Engineer: The target is a nuclear transport factor 2 family protein from Microbispora rosea: MTTDNGSTDNGSIVRQALAALIATGDVDALASSLSDDFVHHRPDGTRTKADWLADVRAALVPLAGMQVEIRHLLADGDHVMMHSRRRLPGAGPEIAVVDIWRLDDGLIAEAWEIIEPVAEATGHLTWWEPAREGGLG

The starting nanobody, numbered sequentially along its chain, is: QVQLQESGGGLVQPGGSLRLSCAASGFTYRPLGMRWYRQAPGEEREFVAFINLNNGKTNYADSVKGRFTISRDNGKNTLYLQMNSLKPEDTAVYFCVAKLDIDDRSWGQGTQVTVSS

Analyst: Every structure and outcome here is a model's prediction, not a laboratory measurement.

Engineer: Binder L32 in CDR1 rests against target A20 and A29, and binder R35 forms a salt bridge with target D26. Does L32->M+R35->E push affinity up or down?

Analyst: Sharply down, in the prediction, with no reliable pose. Glutamate puts a negative charge beside the target's aspartate, a likely cause, though methionine may contribute. The starting design remains the reference.

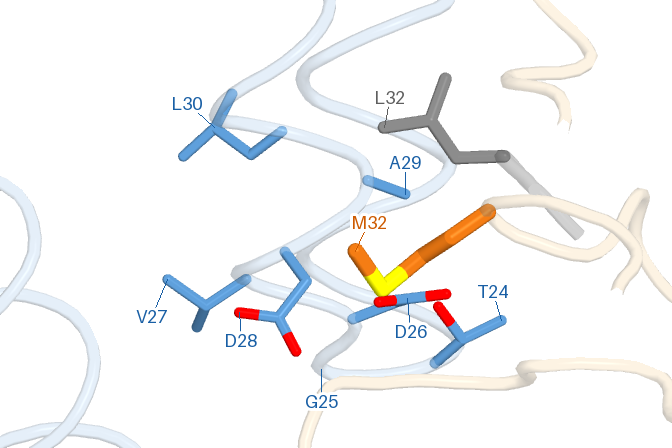
L32->M overlaid on the reference pose near target D26 and A29, with old side chains gray, new ones orange and target residues blue. Throughout, dashed lines are the polar contacts of just the one model drawn; the text follows the consensus of the predictions, so the two can differ.

Engineer: Binder R30 has no stable contact, and L100 in CDR3 grazes target A23 and T24. Should I worry that R30->Y+L100->V might wreck binding?

Analyst: No, predicted binding is about the same, so the reference stays. Tyrosine finds no lasting partner and valine keeps the light contact, although binder N54 now leans on target Q16. Both edited positions seem peripheral.

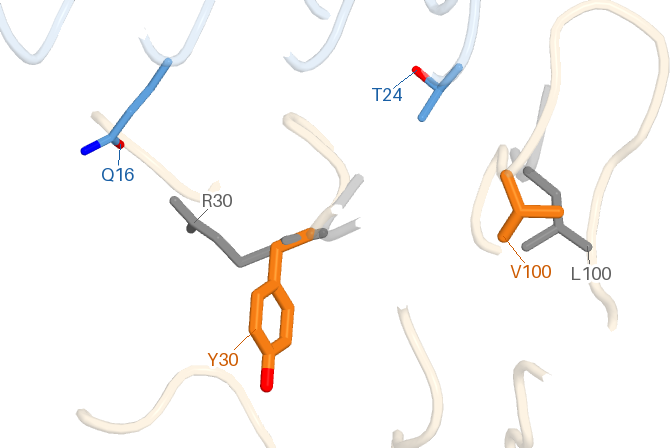
R30->Y+L100->V with target Q16 and T24.

Engineer: Binder R35 pairs with target D26, and K57 in CDR2 lies against target L107. Suppose we introduce R35->N+K57->A?

Analyst: Binding would probably weaken greatly, and the pose becomes uncertain. Asparagine cannot make the salt bridge and alanine lacks lysine's reach, so either loss could be responsible.

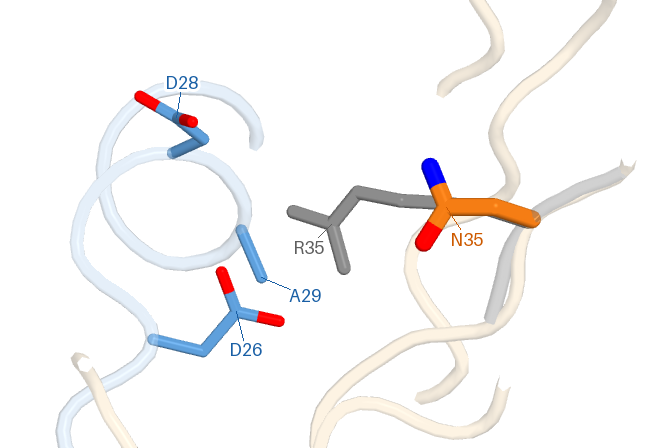
R35->N overlaid on the reference pose near target D26, D28 and A29.

Engineer: In CDR3, K99 lies against target G25 and D26, and I102 hydrogen bonds to target T24, backbone to backbone. True or false: K99->H+I102->W costs binding.

Analyst: True, a large predicted loss, with no dependable pose. Histidine gives up most of the positive charge near D26, and tryptophan may be too bulky to let the backbones meet.

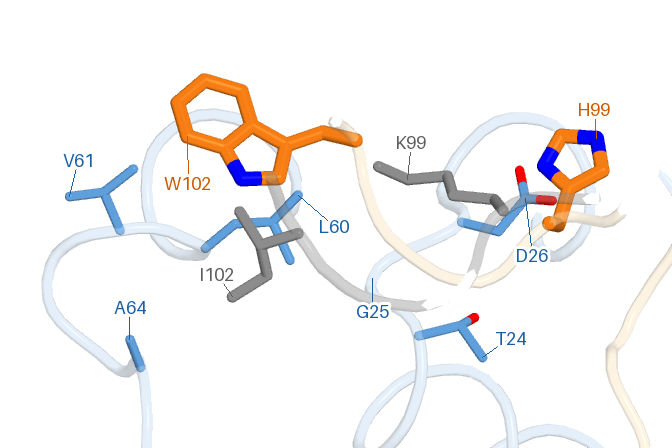
K99->H+I102->W overlaid on the reference pose near target T24, D26 and L60.

Engineer: Binder P31 has no consistent partner, and N54 only brushes target Q16. Is binding enhanced by P31->Y+N54->M?

Analyst: No, it is predicted to diminish, and the pose is unreliable. Such sparse contacts don't explain that, though proline might be holding CDR1 in shape.

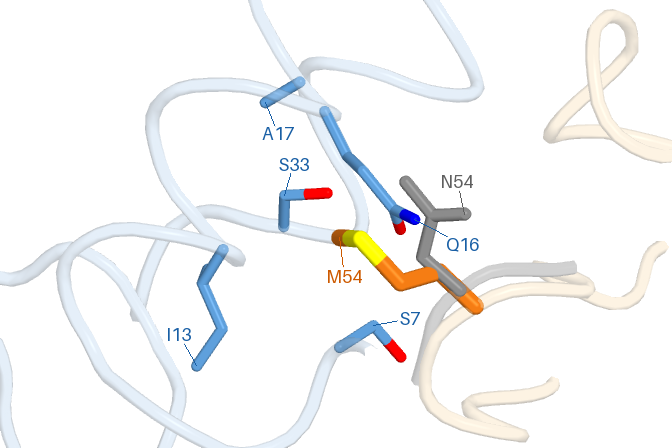
N54->M with target Q16, A17 and S33.

Engineer: Binder L32 touches target A20 and A29, while F50 in CDR2 covers target A29 and S32. What does L32->I+F50->D do to binding?

Analyst: It greatly weakens predicted binding, leaving no convincing pose. Aspartate swaps a broad nonpolar ring for a charge against the target's alanine, which is probably costly. Isoleucine's different branching may also fit poorly.

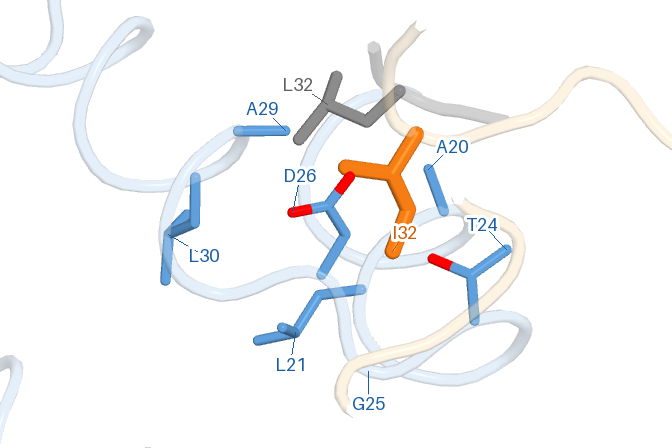
L32->I overlaid on the reference pose near target A20 and A29.

Engineer: Binder D101 grazes target A23 and T24, beside I102's backbone bond to T24. Does D101->L+I102->L move affinity up or down?

Analyst: Down, according to the model, which cannot place the binder with confidence. Leucine could make the same backbone bond, so the cause is unclear; CDR3 may change shape.

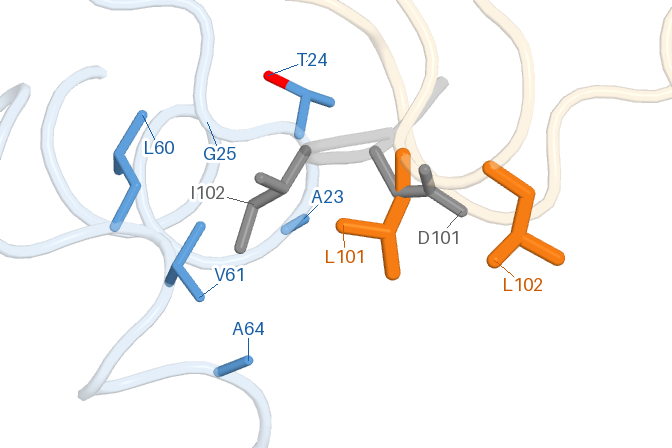
D101->L+I102->L overlaid on the reference pose near target A23, T24 and L60.

Engineer: Binder F50 sits on target A29 and S32, and N55 hydrogen bonds to that serine's backbone. I'm worried about F50->I+N55->H. Should I be?

Analyst: Yes, binding is predicted to worsen badly, with no settled pose. Isoleucine lacks the flat ring and histidine places its donor differently, so both contacts with target S32 may suffer.

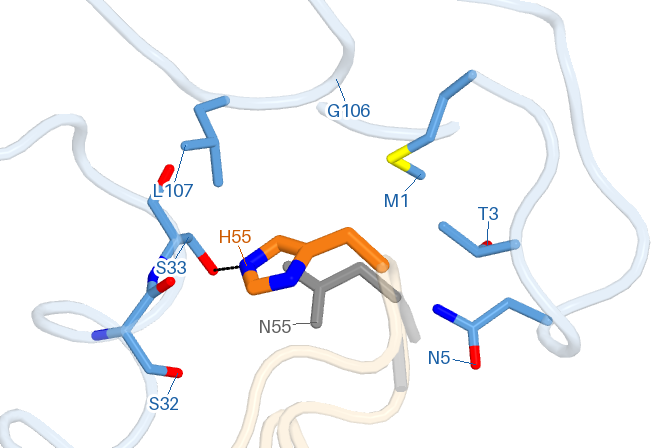
N55->H with target S32, S33 and L107.

Engineer: Binder K57 touches target L107, and K99 touches target G25 and D26. What would happen with K57->I+K99->F?

Analyst: Binding would likely fall steeply, and no trustworthy pose emerges. Two positive charges disappear against an acidic target. The one near D26 is the natural suspect, but this step cannot separate them.

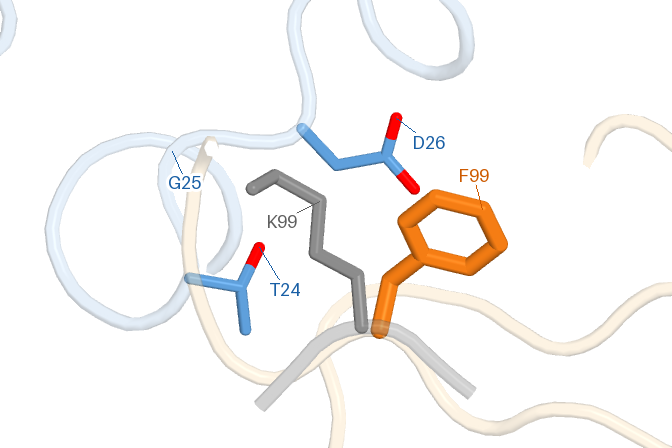
K99->F overlaid on the reference pose near target T24, G25 and D26.

Engineer: Binder R35 bridges to target D26, and N54 skims target Q16. True or false: R35->Y+N54->S sacrifices some binding.

Analyst: True, and the modelled loss is large, with the pose in doubt. Tyrosine is long and polar but uncharged, suggesting that reach alone cannot replace arginine. Serine's share is unknown.

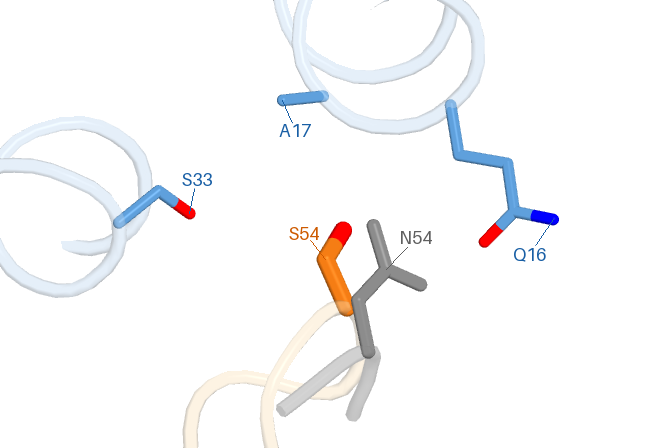
N54->S overlaid on the reference pose near target Q16, A17 and S33.

Engineer: Binder G33 lightly touches target D26 and A29, and F50 rests on target A29 and S32. Does G33->S+F50->G enhance binding?

Analyst: No, predicted binding is much diminished, without a clear pose. Removing the ring probably leaves a gap over target A29, while serine may crowd the space glycine leaves free.

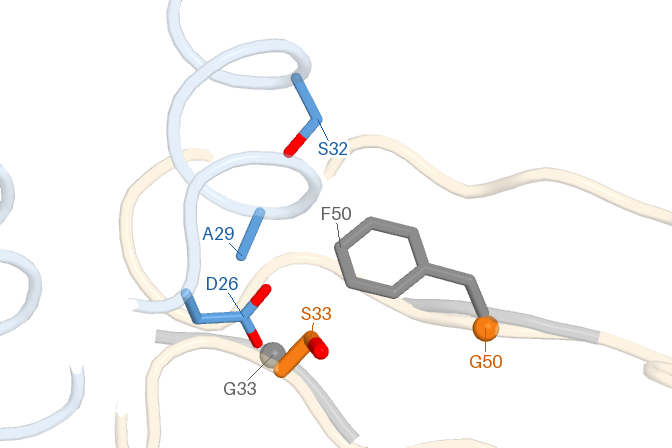
G33->S+F50->G overlaid on the reference pose near target D26, A29 and S32.

Engineer: Binder N52 in CDR2 hydrogen bonds to target S32 and S33, and L100 grazes target A23 and T24. What does N52->T+L100->Y do?

Analyst: It weakens computed binding severely, and the pose is unresolved. Asparagine's amide can both donate and accept hydrogen bonds, and the shorter threonine may not reach both serines. Tyrosine's bulk could also interfere.

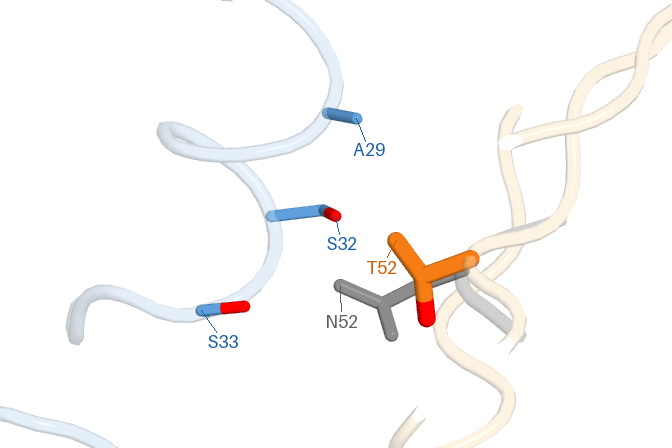
N52->T overlaid on the reference pose near target A29, S32 and S33.

Engineer: Binder L100 brushes target A23 and T24, and I102 makes the backbone bond to T24. Which way does L100->V+I102->V push affinity?

Analyst: Up, in the prediction, and this becomes the reference. Both contacts persist, while binder L32 loses touch with target A20, so the contacts don't explain the gain. Smaller side chains may help CDR3 settle. L100->V made little difference alongside R30->Y, which hints at I102->V without isolating it.

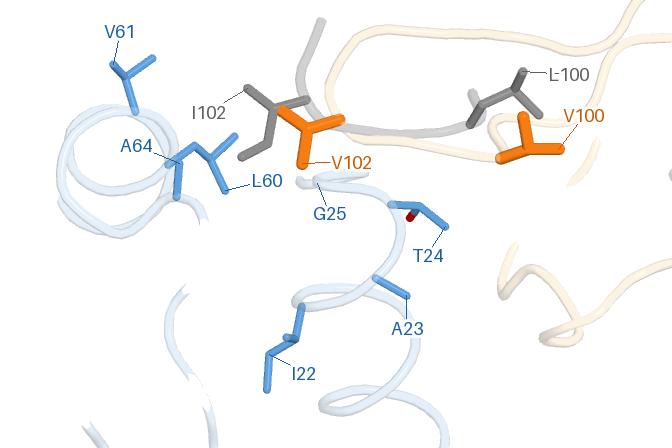
L100->V+I102->V with target A23, T24 and L60.

Engineer: Binder R35 pairs with target D26, and V102 now holds the backbone bond to target T24. Should I fear R35->H+V102->R?

Analyst: Yes, predicted binding is far worse, with no credible pose. Histidine is short and mostly neutral, so the salt bridge probably goes again. Arginine at 102 may also be too large and polar for its spot.

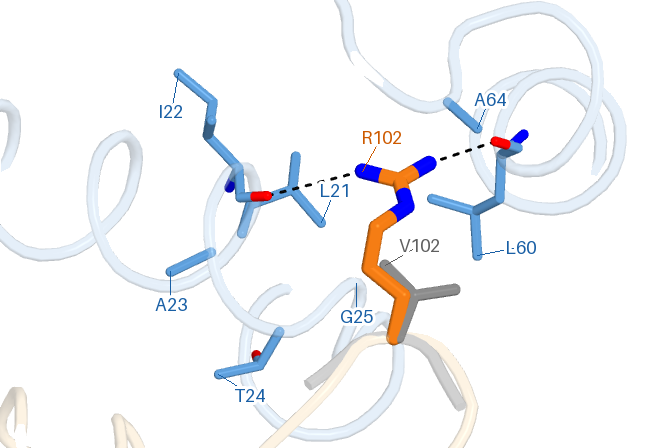
V102->R with target T24, L60 and A64.

Engineer: Binder R30 now grazes target Q16 and A20, and V102 bonds to target T24's backbone. Suppose we make R30->T+V102->E?

Analyst: Binding would probably weaken a great deal. Threonine has no stable contact. Glutamate keeps the backbone bond and touches target A64, and binder N54 meets target Q16. However, binder K99 loses a hydrogen bond that it makes to T24's backbone in the reference. A negative charge in these largely nonpolar surroundings may unsettle CDR3, though R30->T could contribute.

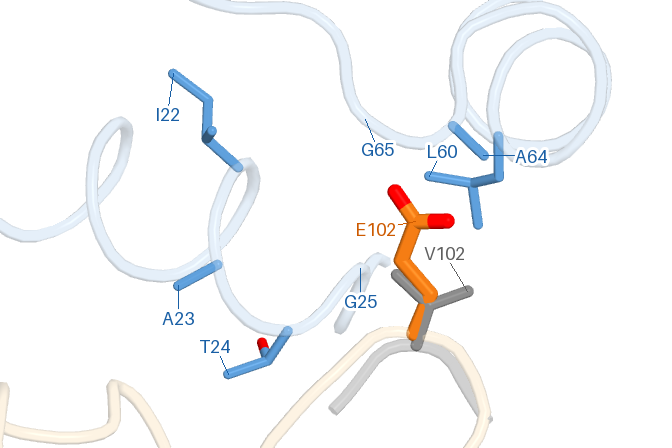
V102->E with target T24, L60 and A64.

Engineer: Binder Y29 in CDR1 rests on target A23, and D101 skims target A23 and T24. True or false: Y29->T+D101->S costs binding.

Analyst: False; it gains predicted binding and becomes the reference. Threonine touches both target A19 and A23, while serine keeps the light contact. A compact residue may sit closer to this alanine-rich helix, and shedding a negative charge may suit the acidic target. Neither edit gets sole credit.

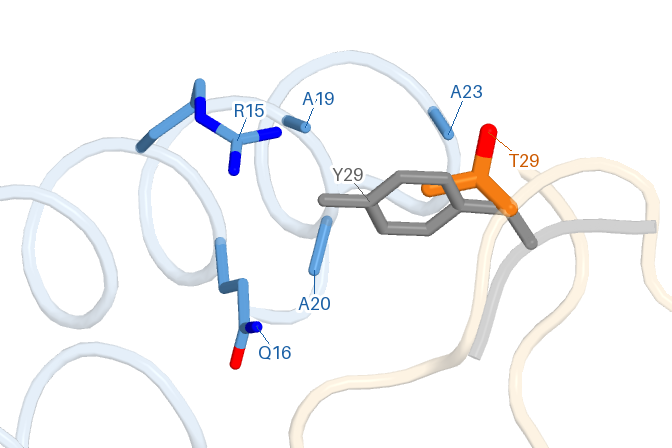
Y29->T with target A19, A20 and A23.

Engineer: Binder L32 now contacts target A17 and A29, and N52 bonds to target S32 and S33. Is binding enhanced by L32->F+N52->Q?

Analyst: No, it drops heavily in the model, and the pose is uncertain. Both replacements keep the general chemistry but are larger, suggesting little spare room at one or both positions.

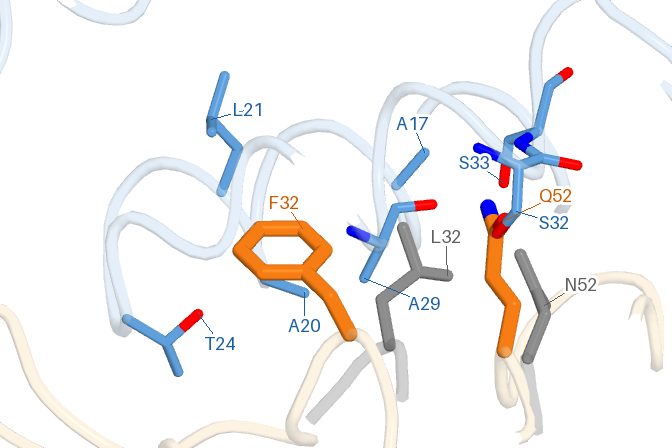
L32->F+N52->Q overlaid on the reference pose near target A17, A29, S32 and S33.

Engineer: Binder F50 covers target A29 and S32, next to N52's bonds with target S32 and S33. What does F50->I+N52->K do to binding?

Analyst: It greatly weakens predicted binding and yields no firm pose. The ring is gone, and lysine is longer than asparagine and can only donate hydrogen bonds. Either could disrupt this patch.

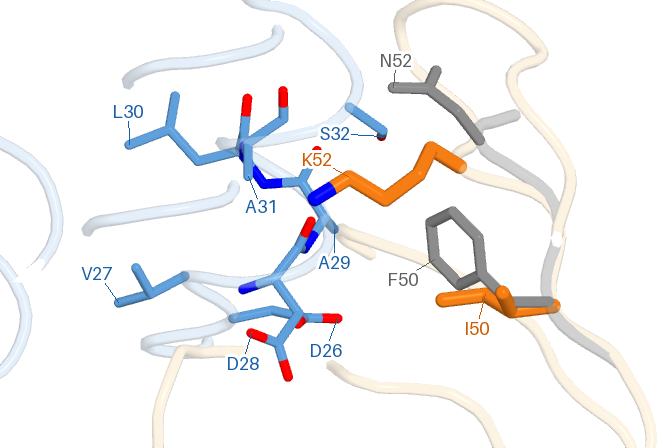
F50->I+N52->K overlaid on the reference pose near target A29 and S32.

Engineer: Which design is best overall?

Analyst: The one carrying Y29->T+L100->V+D101->S+I102->V, predicted to bind far better than the start, with a confidently modelled interface: QVQLQESGGGLVQPGGSLRLSCAASGFTTRPLGMRWYRQAPGEEREFVAFINLNNGKTNYADSVKGRFTISRDNGKNTLYLQMNSLKPEDTAVYFCVAKVSVDDRSWGQGTQVTVSS

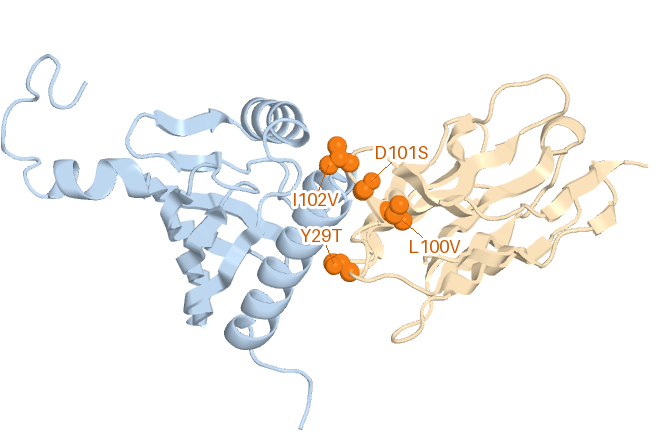
The final complex, with the target pale blue, the binder pale orange and the changed side chains as orange spheres.

Engineer: So what does this target want from a binder?

Analyst: The predictions favor positive charge around target D26, from binder R35's salt bridge and from K99, which also hydrogen bonds to target T24's backbone. Over target A29 they favor aromatic F50 and nonpolar, medium-sized L32. Short amides suit the polar patch: binder N52 bonds to target S32 and S33, N55 to S32's backbone, and N54 to target Q16. Binder K57 adds contact with target L107.

The predicted gains come with smaller side chains: binder T29 against target A19 and A23, and V100, S101 and V102 in CDR3, where V102 keeps the backbone bond to target T24 and touches target L60. The predictions argue against removing the charge at binder 35 or 99, losing the ring at 50, resizing 52, or putting bulk or charge at 102. Because every step pairs two edits, each single-position preference remains an inference.